The target is POP5, a protein subunit of ribonuclease P/MRP, here from a green alga (Chlorophyta), and the binder is an antibody Fv with a heavy and a light chain.

Target sequence: MVRFKNRFLLFELIWKDGRIDETLTEANIQAVLRDSLALNFGDYGLGVCLASQQVKYYNPLTNLCIVRCGRDQYKEVLASMTTITTFRYRTVMMHLLHNGGTLASCQRAAIEHNRAILQNMRLTQSQQKLASEAEERFQAMEI

Starting binder, heavy then light chain: VH: QVQLQQWGAGLLKPSETLSLTCGVYGESVRGGIWSWVRQPPGKRLEWIGEINGAGMIIYHPSLKSRVTISLDMSKNQFSLNLTSVTAADTAVYFCARGINIDGGGFDPWGQGTLVTVSS VL: DIQMTQSPSFVSASVGDRVTITCRASQGVDEYLAWYQQKPGKAPKLVIYAADKLQSGVPSRFSGSGSGTEFTLTISSLQPEDFATYYCQHLFGYLSFGQGTKLEIK

Predicted starting complex, target first:
Amino acid sequence: MVRFKNRFLLFELIWKDGRIDETLTEANIQAVLRDSLALNFGDYGLGVCLASQQVKYYNPLTNLCIVRCGRDQYKEVLASMTTITTFRYRTVMMHLLHNGGTLASCQRAAIEHNRAILQNMRLTQSQQKLASEAEERFQAMEI
Amino acid sequence: QVQLQQWGAGLLKPSETLSLTCGVYGESVRGGIWSWVRQPPGKRLEWIGEINGAGMIIYHPSLKSRVTISLDMSKNQFSLNLTSVTAADTAVYFCARGINIDGGGFDPWGQGTLVTVSS
Amino acid sequence: DIQMTQSPSFVSASVGDRVTITCRASQGVDEYLAWYQQKPGKAPKLVIYAADKLQSGVPSRFSGSGSGTEFTLTISSLQPEDFATYYCQHLFGYLSFGQGTKLEIK
């Protein structure tokens, strides 16, 4: 019996203004992506993607975002994510960093990018705590 | 051309729940950002929060514990509930459509509903 | 929270005058600023968005400028229908409005 296979997409959200909005959440990104899926591919296309599509991680401080999707629908998810150009009154580009079939390769890519981004940032103490917890979350992430 | 029309009870006693509804005409609620704003008599406009067609919700932190904004796709409407009202909640309440572009504002607005909280 | 402060709170002017209203943000908001006109008993009407862009249907005598923390709304030749209260609004994070500037006939 063939089992359903996943793809893991790592994005960096690049805001035109370069500002950090700490109010943004995984649920917000999930909602905007599903709205984009419905807009680009209709309610049927959204329905086909729903079985396996989930935003697994988003950190507003690093703007790294991990999206799980089905292997057969990853092009639709990728197209729907990258066509998002405005989010809550601000211009954004959804930049793909990694596209892989294994969680392990996505985790390695996410840790690498997370470390590189944090090296170049000045963070408050509360922001530093949120950012430093990311590696543990990547390691604990389930498929 | 998008139009907003709002309704709900305008006279409340302390501790009651404020409940207002905004009907959206000429556009689906699915594609927009929908806000509630209030204006106490003689004072500035205060943003309460917003909802979009995908269910993304953001509330102003000063009201987060008492406010619920919801969306009804089948009726093409969105709603405001504010629990445990006091005299400080007396205001004209507006619904408004957010324009989702860099620095977009609100256009159009509903006609406004005066809500008075009295003893 | 970003606080918005308008000045002056009150302007008395005659038809034909040039009027300038200022809005200051407590933190930079880039171009994420809108201006509204509100007449008594009415909902606000969008005049300027993105700091300097004129909303469709608004007369060209209205203009906006500024970025970061300081913004202005200018009416180049005041008309009778322009007497109203004007509000600025920032659109970053939790949205908020200025306290308003009332423009009255002299």

Every structure and every ranking below is a computed estimate of interface quality, and no experiment stands behind any of them. Binder residues are counted straight along each chain, not in an antibody numbering scheme.

## Light Phe92Leu

The starting design is the first baseline. Light Phe92 sits in the third light-chain loop, where its ring packs against target Arg19, Asp21 and Arg90. The swap to Leu keeps the side chain nonpolar but removes the aromatic ring.

Effect of Phe92Leu on target engagement: predicted to improve relative to the baseline, so Leu92 is carried forward. Leu92 packs on Arg90 alone, and nearby light Tyr94 loses its contact with target Thr23. Fewer contacts don't explain a gain; perhaps the smaller side chain simply fits better here.

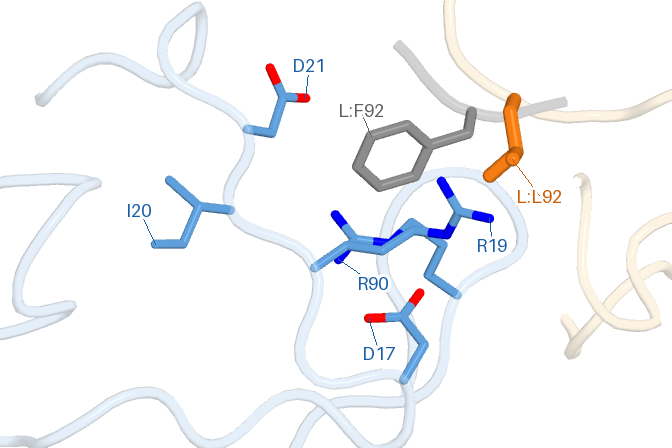
Light Phe92Leu, with the old side chain in gray, the new one in orange and target residues in blue, including Arg19, Asp21 and Arg90. Only one of the repeated predictions is pictured each time, with dashes for its possible hydrogen bonds; the text goes by what most predictions agree on, which may be fewer bonds.

## Heavy Asn52Tyr

Heavy Asn52 lies in the second heavy-chain loop and makes no steady contact with the target. The swap to Tyr puts a large aromatic side chain in its place.

The way I see it, Asn52Tyr is a predicted non-event for binding, and the baseline keeps Asn52. Tyr52 only grazes target Arg88. Meanwhile heavy Glu50 gives up its salt bridge with Arg88 for a hydrogen bond to Tyr89, and heavy Asn100 loses a hydrogen bond to the backbone of Arg88. The added bulk probably brings too little contact of its own to shift the balance.

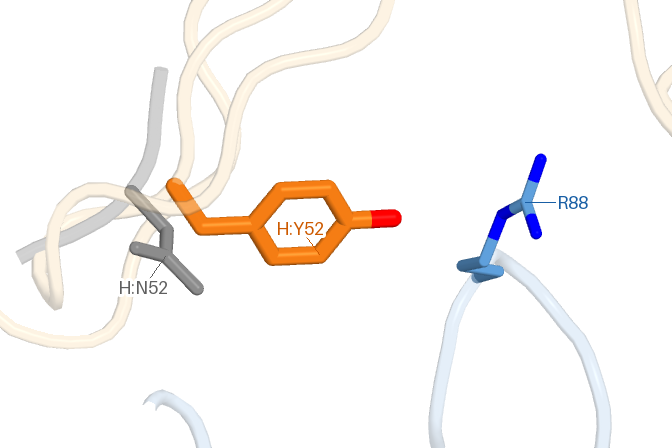
Heavy Asn52Tyr beside target Arg88.

## Heavy Ile99Arg with light Tyr32Asn

This mutant carries two swaps. Heavy Ile99, in the third heavy-chain loop, has only a marginal contact with target Tyr89. Light Tyr32, in the first light-chain loop, hydrogen-bonds to target Asp17 and packs on Asp17 and Arg90.

The pair is predicted to bind the target more tightly than the baseline, and both swaps are carried forward. Asn32 keeps the hydrogen bond to Asp17 without the ring's packing, while Arg99 still has only a slight contact with Tyr89. Elsewhere, heavy Arg30 trades its salt bridge with Asp43 for one with Asp35, and heavy Phe106 now packs on Tyr89. A small polar side chain plausibly suits the spot beside Asp17, but the two swaps can't be credited separately.

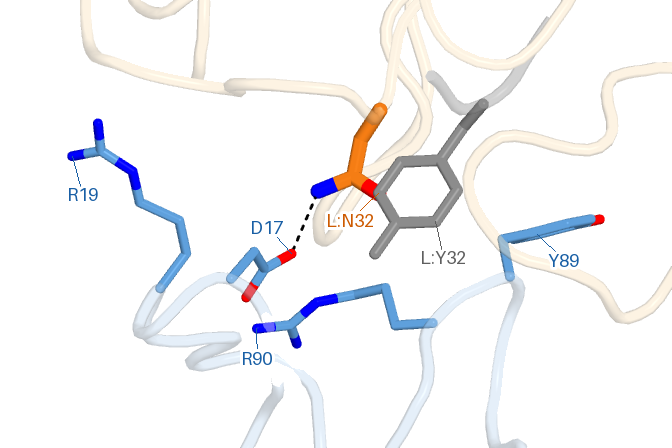
Light Tyr32Asn near target Asp17, Arg19, Tyr89 and Arg90.

## Heavy Ile57Lys with heavy Arg99Ala

Heavy Ile57, in the second heavy-chain loop, lightly touches target Asn28, and its swap brings in a positive charge. Heavy Arg99, with its slight contact to Tyr89, is cut back to a small nonpolar Ala.

Effect of Ile57Lys plus Arg99Ala on target engagement: predicted to be greatly reduced relative to the baseline, which stays as it was. The model can't place this mutant reliably on the target, so there are no new contacts to interpret. The old contacts were slight at both positions, so they don't explain so large a drop, nor do they show which swap matters more.

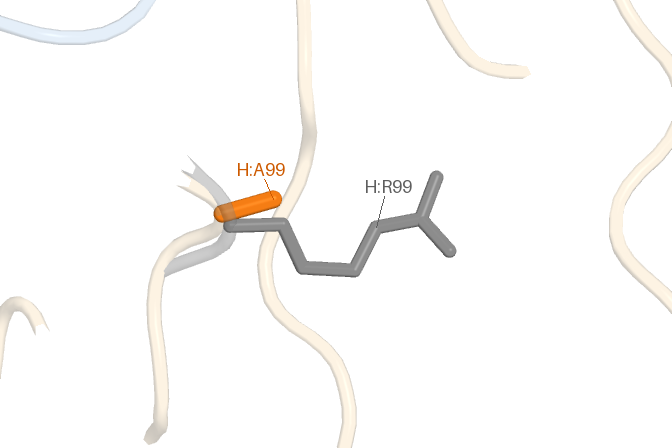
Heavy Arg99Ala, with the mutant laid onto the earlier design's pose and no target residue close enough to be drawn.

## Heavy Ile33Glu with light Leu95Ile

Heavy Ile33, in the first heavy-chain loop, and light Leu95, in the third light-chain loop, both pack on target Tyr89. One swap introduces a negative charge; the other only changes the branching of a nonpolar side chain.

The way I see it, Ile33Glu with Leu95Ile is a predicted non-event for binding, and the baseline is unchanged. Glu33 and Ile95 both still pack on Tyr89. Heavy Glu50 joins them there, while heavy Phe106 loses its contact with that residue. Retained packing on Tyr89 may be why the pair is tolerated.

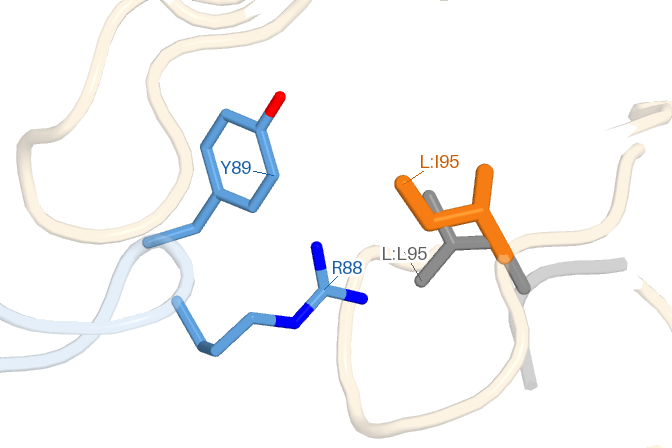
Light Leu95Ile beside target Arg88 and Tyr89.

## Heavy Arg30Lys with light Gly28Pro

Heavy Arg30, in the first heavy-chain loop, forms a salt bridge with target Asp35 and packs on Leu39. Light Gly28, in the first light-chain loop, has a faint contact with Arg19. The swaps are to Lys, which keeps the positive charge, and to the more rigid Pro.

This mutant is predicted to bind the target just like the baseline, which is retained. Lys30 keeps the salt bridge with Asp35 but loses the packing on Leu39, and Pro28 packs on Arg19. The preserved charge at position 30 probably accounts for much of the tolerance.

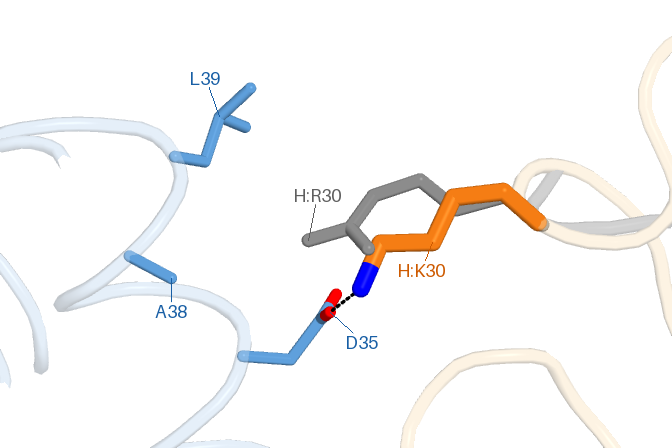
Heavy Arg30Lys near target Asp35, Ala38 and Leu39.

## Heavy Glu50Asp with light Gly93Ala

Heavy Glu50, in the second heavy-chain loop, has a salt bridge with target Arg88 and a hydrogen bond to Tyr89. Light Gly93, in the third light-chain loop, hydrogen-bonds to Arg88 through its own backbone. Asp keeps the acid on a shorter side chain; Ala adds a methyl group.

Effect of Glu50Asp plus Gly93Ala on target engagement: predicted to be reduced relative to the baseline, so neither swap is kept. Asp50 holds the salt bridge but loses the hydrogen bond to Tyr89, and Ala93 keeps its backbone bond. Heavy Asp102 also loses its hydrogen bond to the backbone of Thr91. The shorter acid may reach less well, though the pairing leaves that unproven.

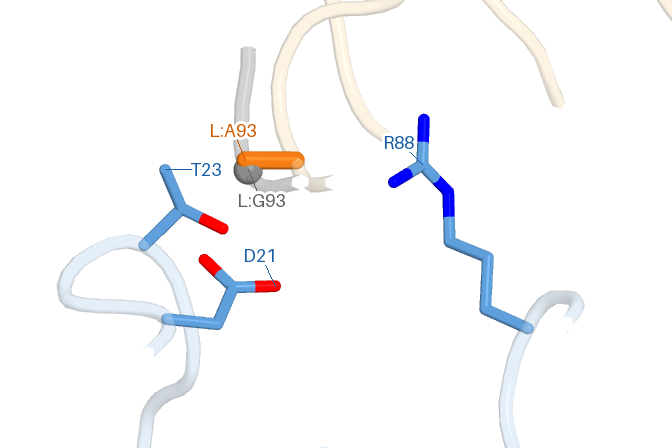
Light Gly93Ala near target Asp21, Thr23 and Arg88.

## Light Asn32Phe

Light Asn32 hydrogen-bonds to target Asp17. This single swap replaces its polar group with an aromatic ring that can't form that bond.

The way I see it, Asn32Phe is a heavy predicted loss for binding, and Asn32 stays in the baseline. Phe32 packs on Asp17, Arg19 and Arg90, but the hydrogen bond is gone and light Leu92 no longer packs on Arg90. The likely reason is that a nonpolar ring leaves the charged Asp17 without a polar partner, which extra packing doesn't repay.

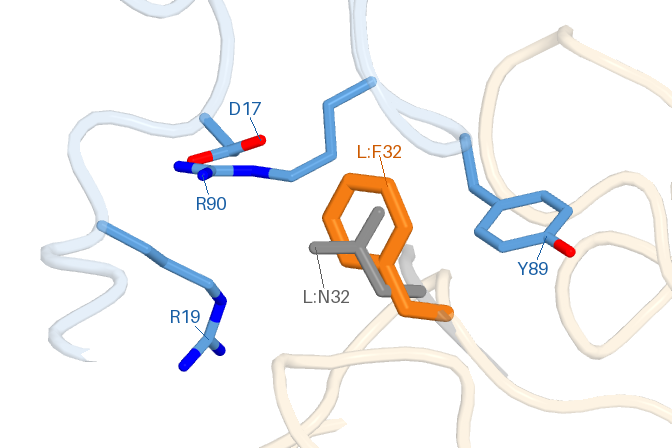
Light Asn32Phe among target Asp17, Arg19, Tyr89 and Arg90.

## Heavy Arg99Ile with heavy Asn100Tyr

These neighbors sit in the third heavy-chain loop. Arg99 only skims target Tyr89, but Asn100 is busy: it hydrogen-bonds to Thr86 and to the backbone of Arg88 and Tyr89, and packs on Thr86. The swaps make position 99 nonpolar again and put a bulky aromatic at position 100.

This mutant is predicted to bind the target far more loosely than the baseline, which stays in place. No dependable placement emerges from the model, so its contacts can't be read. Tyr100 is probably too large for the place where compact Asn100 sits, but the swap at 99 may contribute.

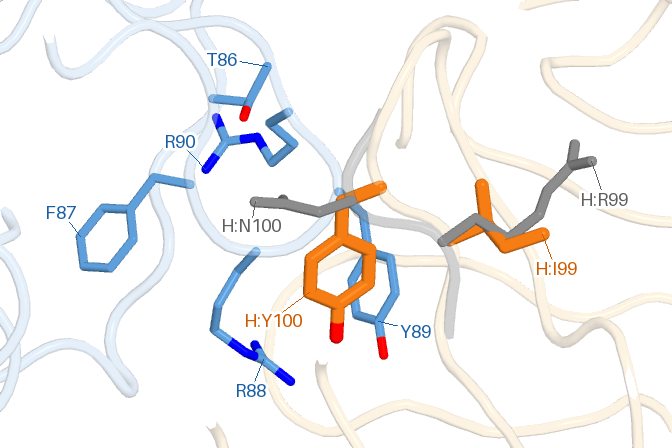
Heavy Arg99Ile and Asn100Tyr, laid onto the earlier design's pose, near target Thr86, Arg88 and Tyr89.

## Heavy Gly53Arg with heavy Met56Val

Both residues are in the second heavy-chain loop. Gly53 lightly touches target Asp35, while Met56 packs on Asn28, Phe87 and Arg88. One swap adds a long, positively charged side chain; the other shortens a nonpolar one.

Effect of Gly53Arg plus Met56Val on target engagement: predicted to improve relative to the baseline, and both swaps are carried forward. Arg53 forms a salt bridge with Asp35 and packs on Asp35 and Leu39, taking over contacts that heavy Arg30 gives up. Val56 still packs on Asn28 and Phe87, but not on Arg88. Opposite charges at Asp35 offer a plausible reason, although the swaps aren't separated.

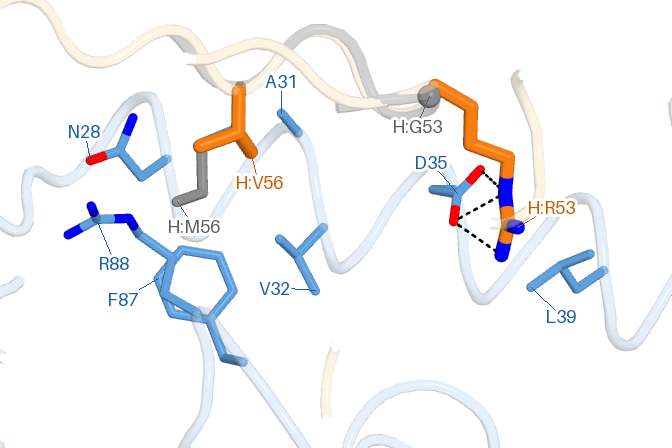
Heavy Gly53Arg and Met56Val near target Asn28, Asp35, Leu39, Phe87 and Arg88.

## Heavy Glu50Gln

Heavy Glu50 again has its salt bridge with target Arg88 and hydrogen bond to Tyr89. Gln is nearly the same size and still polar, but carries no charge, so this swap tests the charge almost alone.

The way I see it, Glu50Gln is a severe predicted loss for binding, and the baseline keeps Glu50. Gln50 has no steady contact with the target, and the whole binder is modelled in a different pose. Losing the negative charge opposite Arg88 is the likely cause.

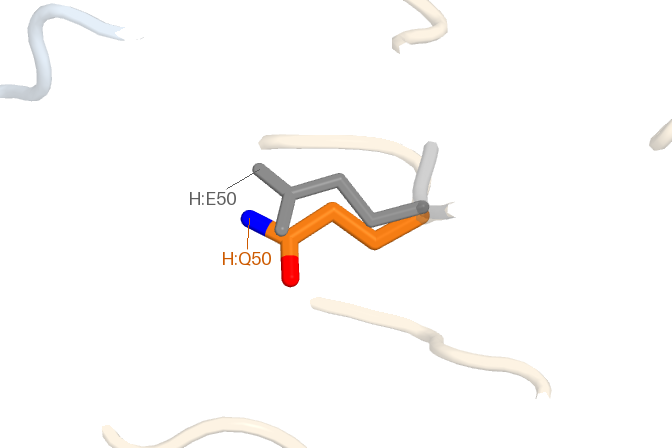
Heavy Glu50Gln, with the old binder laid onto the new pose and no target residue close enough to be drawn.

## Heavy Asp102Leu

Heavy Asp102, in the third heavy-chain loop, forms a salt bridge with target Lys16 and hydrogen-bonds to both the side chain and the backbone of Thr91. The swap to Leu gives a side chain with neither charge nor hydrogen-bonding ability.

This mutant is predicted to bind the target far more loosely than the baseline, so Asp102 remains. Leu102 makes only slight contact with Lys16 and Tyr89, and heavy Glu50 loses its hydrogen bond to Tyr89. A nonpolar side chain can't replace what the acid offered Lys16 and Thr91, which probably explains the drop.

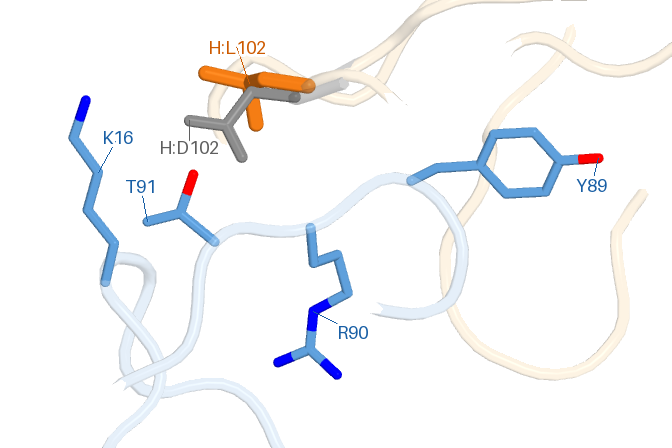
Heavy Asp102Leu near target Lys16, Tyr89, Arg90 and Thr91.

## Heavy Asn52Tyr with heavy Gly55Ala

Asn52Tyr returns on the newer baseline, joined by a swap at Gly55 in the same loop. Neither original residue has a steady target contact.

Effect of Asn52Tyr plus Gly55Ala on target engagement: predicted to be comparable to the baseline, which isn't changed. Tyr52 now packs on Val32, Phe87 and Arg88 and hydrogen-bonds to the backbone of Thr86 and Arg88, while Ala55 packs on Ala31. Against that, heavy Asn100 loses its hydrogen bond to the backbone of Tyr89, and light Asp30 its salt bridge with Arg19. The gains and losses may roughly cancel.

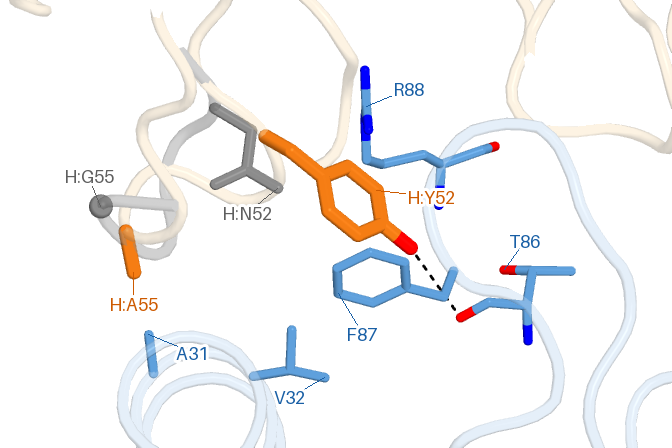
Heavy Asn52Tyr and Gly55Ala near target Ala31, Val32, Thr86, Phe87 and Arg88.

## Heavy Ile101Leu with heavy Asp102Tyr

Heavy Ile101 has marginal contact with target Tyr89 and Arg90, and Leu is a close nonpolar relative. Next to it, Asp102 holds Lys16 and Thr91 as before; Tyr offers a polar hydroxyl but no negative charge.

The way I see it, Ile101Leu with Asp102Tyr is a predicted loss for binding, and the baseline stands. Tyr102 hydrogen-bonds to Lys16 and packs on Lys16 and Arg90, but the hydrogen bonds to Thr91 disappear. Leu101 still makes only slight contacts. An uncharged Tyr is probably a weaker match for Lys16 than Asp, though the pair isn't separated.

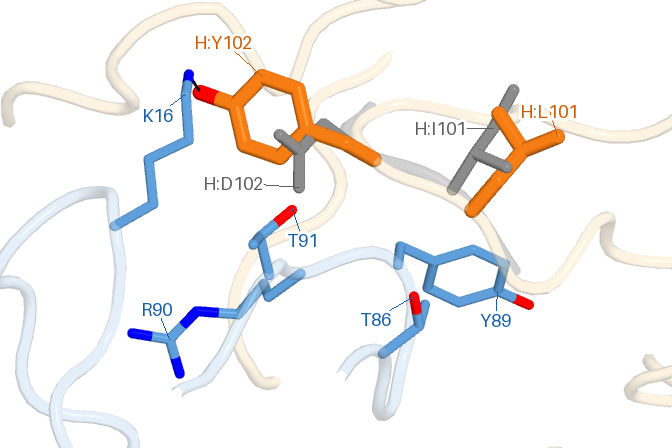
Heavy Ile101Leu and Asp102Tyr near target Lys16, Tyr89, Arg90 and Thr91.

## Heavy Arg99Met with light Asn32Tyr

Heavy Arg99 barely meets target Tyr89, and light Asn32 hydrogen-bonds to Asp17. The swaps bring a flexible nonpolar residue to position 99 and restore the original Tyr at position 32.

This mutant is predicted to bind the target more loosely than the baseline, and neither swap is adopted. Tyr32 keeps the bond to Asp17 and regains packing on Asp17 and Arg90, while Met99 touches Tyr89 no more than Arg99 did. Heavy Glu50 loses its hydrogen bond to Tyr89, and heavy Phe106 its packing there. Those losses may matter, but the local contacts don't say which swap causes them.

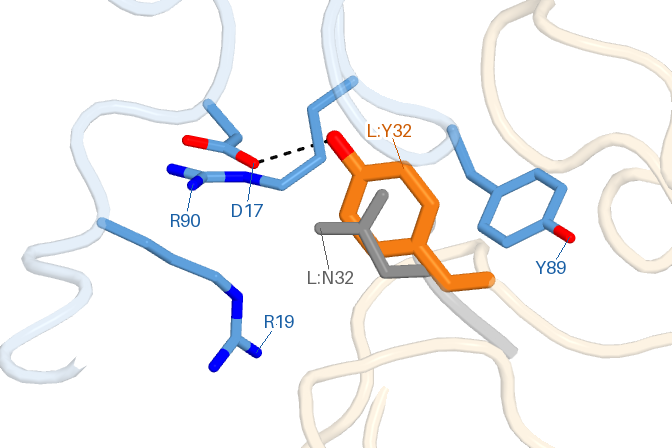
Light Asn32Tyr near target Asp17, Arg19, Tyr89 and Arg90.

## What this target wants from a binder

The overall best is the baseline that emerged from Gly53Arg with Met56Val. It combines heavy Arg53, Val56 and Arg99 with light Asn32 and Leu92, and is predicted to be far better than the starting design.

Final design, heavy then light chain: VH: QVQLQQWGAGLLKPSETLSLTCGVYGESVRGGIWSWVRQPPGKRLEWIGEINRAGVIIYHPSLKSRVTISLDMSKNQFSLNLTSVTAADTAVYFCARGRNIDGGGFDPWGQGTLVTVSS VL: DIQMTQSPSFVSASVGDRVTITCRASQGVDENLAWYQQKPGKAPKLVIYAADKLQSGVPSRFSGSGSGTEFTLTISSLQPEDFATYYCQHLLGYLSFGQGTKLEIK

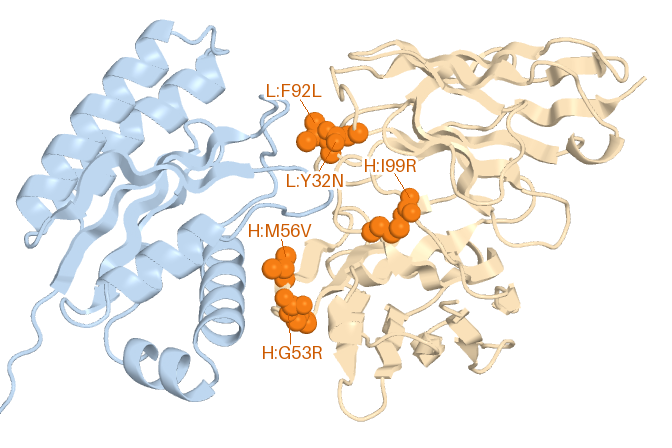
The whole final complex, with the target in pale blue, the binder in pale orange and the side chains that differ from the start as orange spheres.

The predictions favor a binder that answers this target's charges. Heavy position 50 needs an acid opposite Arg88: Gln fails badly, and Asp also ranks lower, though alongside another swap. Heavy position 102 favors Asp for Lys16 and Thr91; Leu is far worse, and Tyr, tested with a neighbor, is worse too. Near Asp35, a positive charge looks useful, from heavy Arg53 or from position 30, where Lys appears to serve as well as Arg.

Beside Asp17, light position 32 favors small, polar Asn. Phe is clearly disfavored, and Tyr sits on the lower-ranked side of both paired comparisons. Light position 92 favors Leu over Phe. Around Tyr89, nonpolar packing from light position 95 tolerates Leu or Ile, and heavy position 33 seems to accept even Glu.

Heavy Asn100 is best left alone, since its hydrogen bonds run along Thr86 to Tyr89 and the mutant with Tyr there collapses in the model. Heavy Arg99 is favored in every pairing tried, but never in isolation and without a contact that explains it. Above all, avoid removing the acids at heavy 50 and 102, and don't expect added aromatic bulk to make up for a lost polar partner.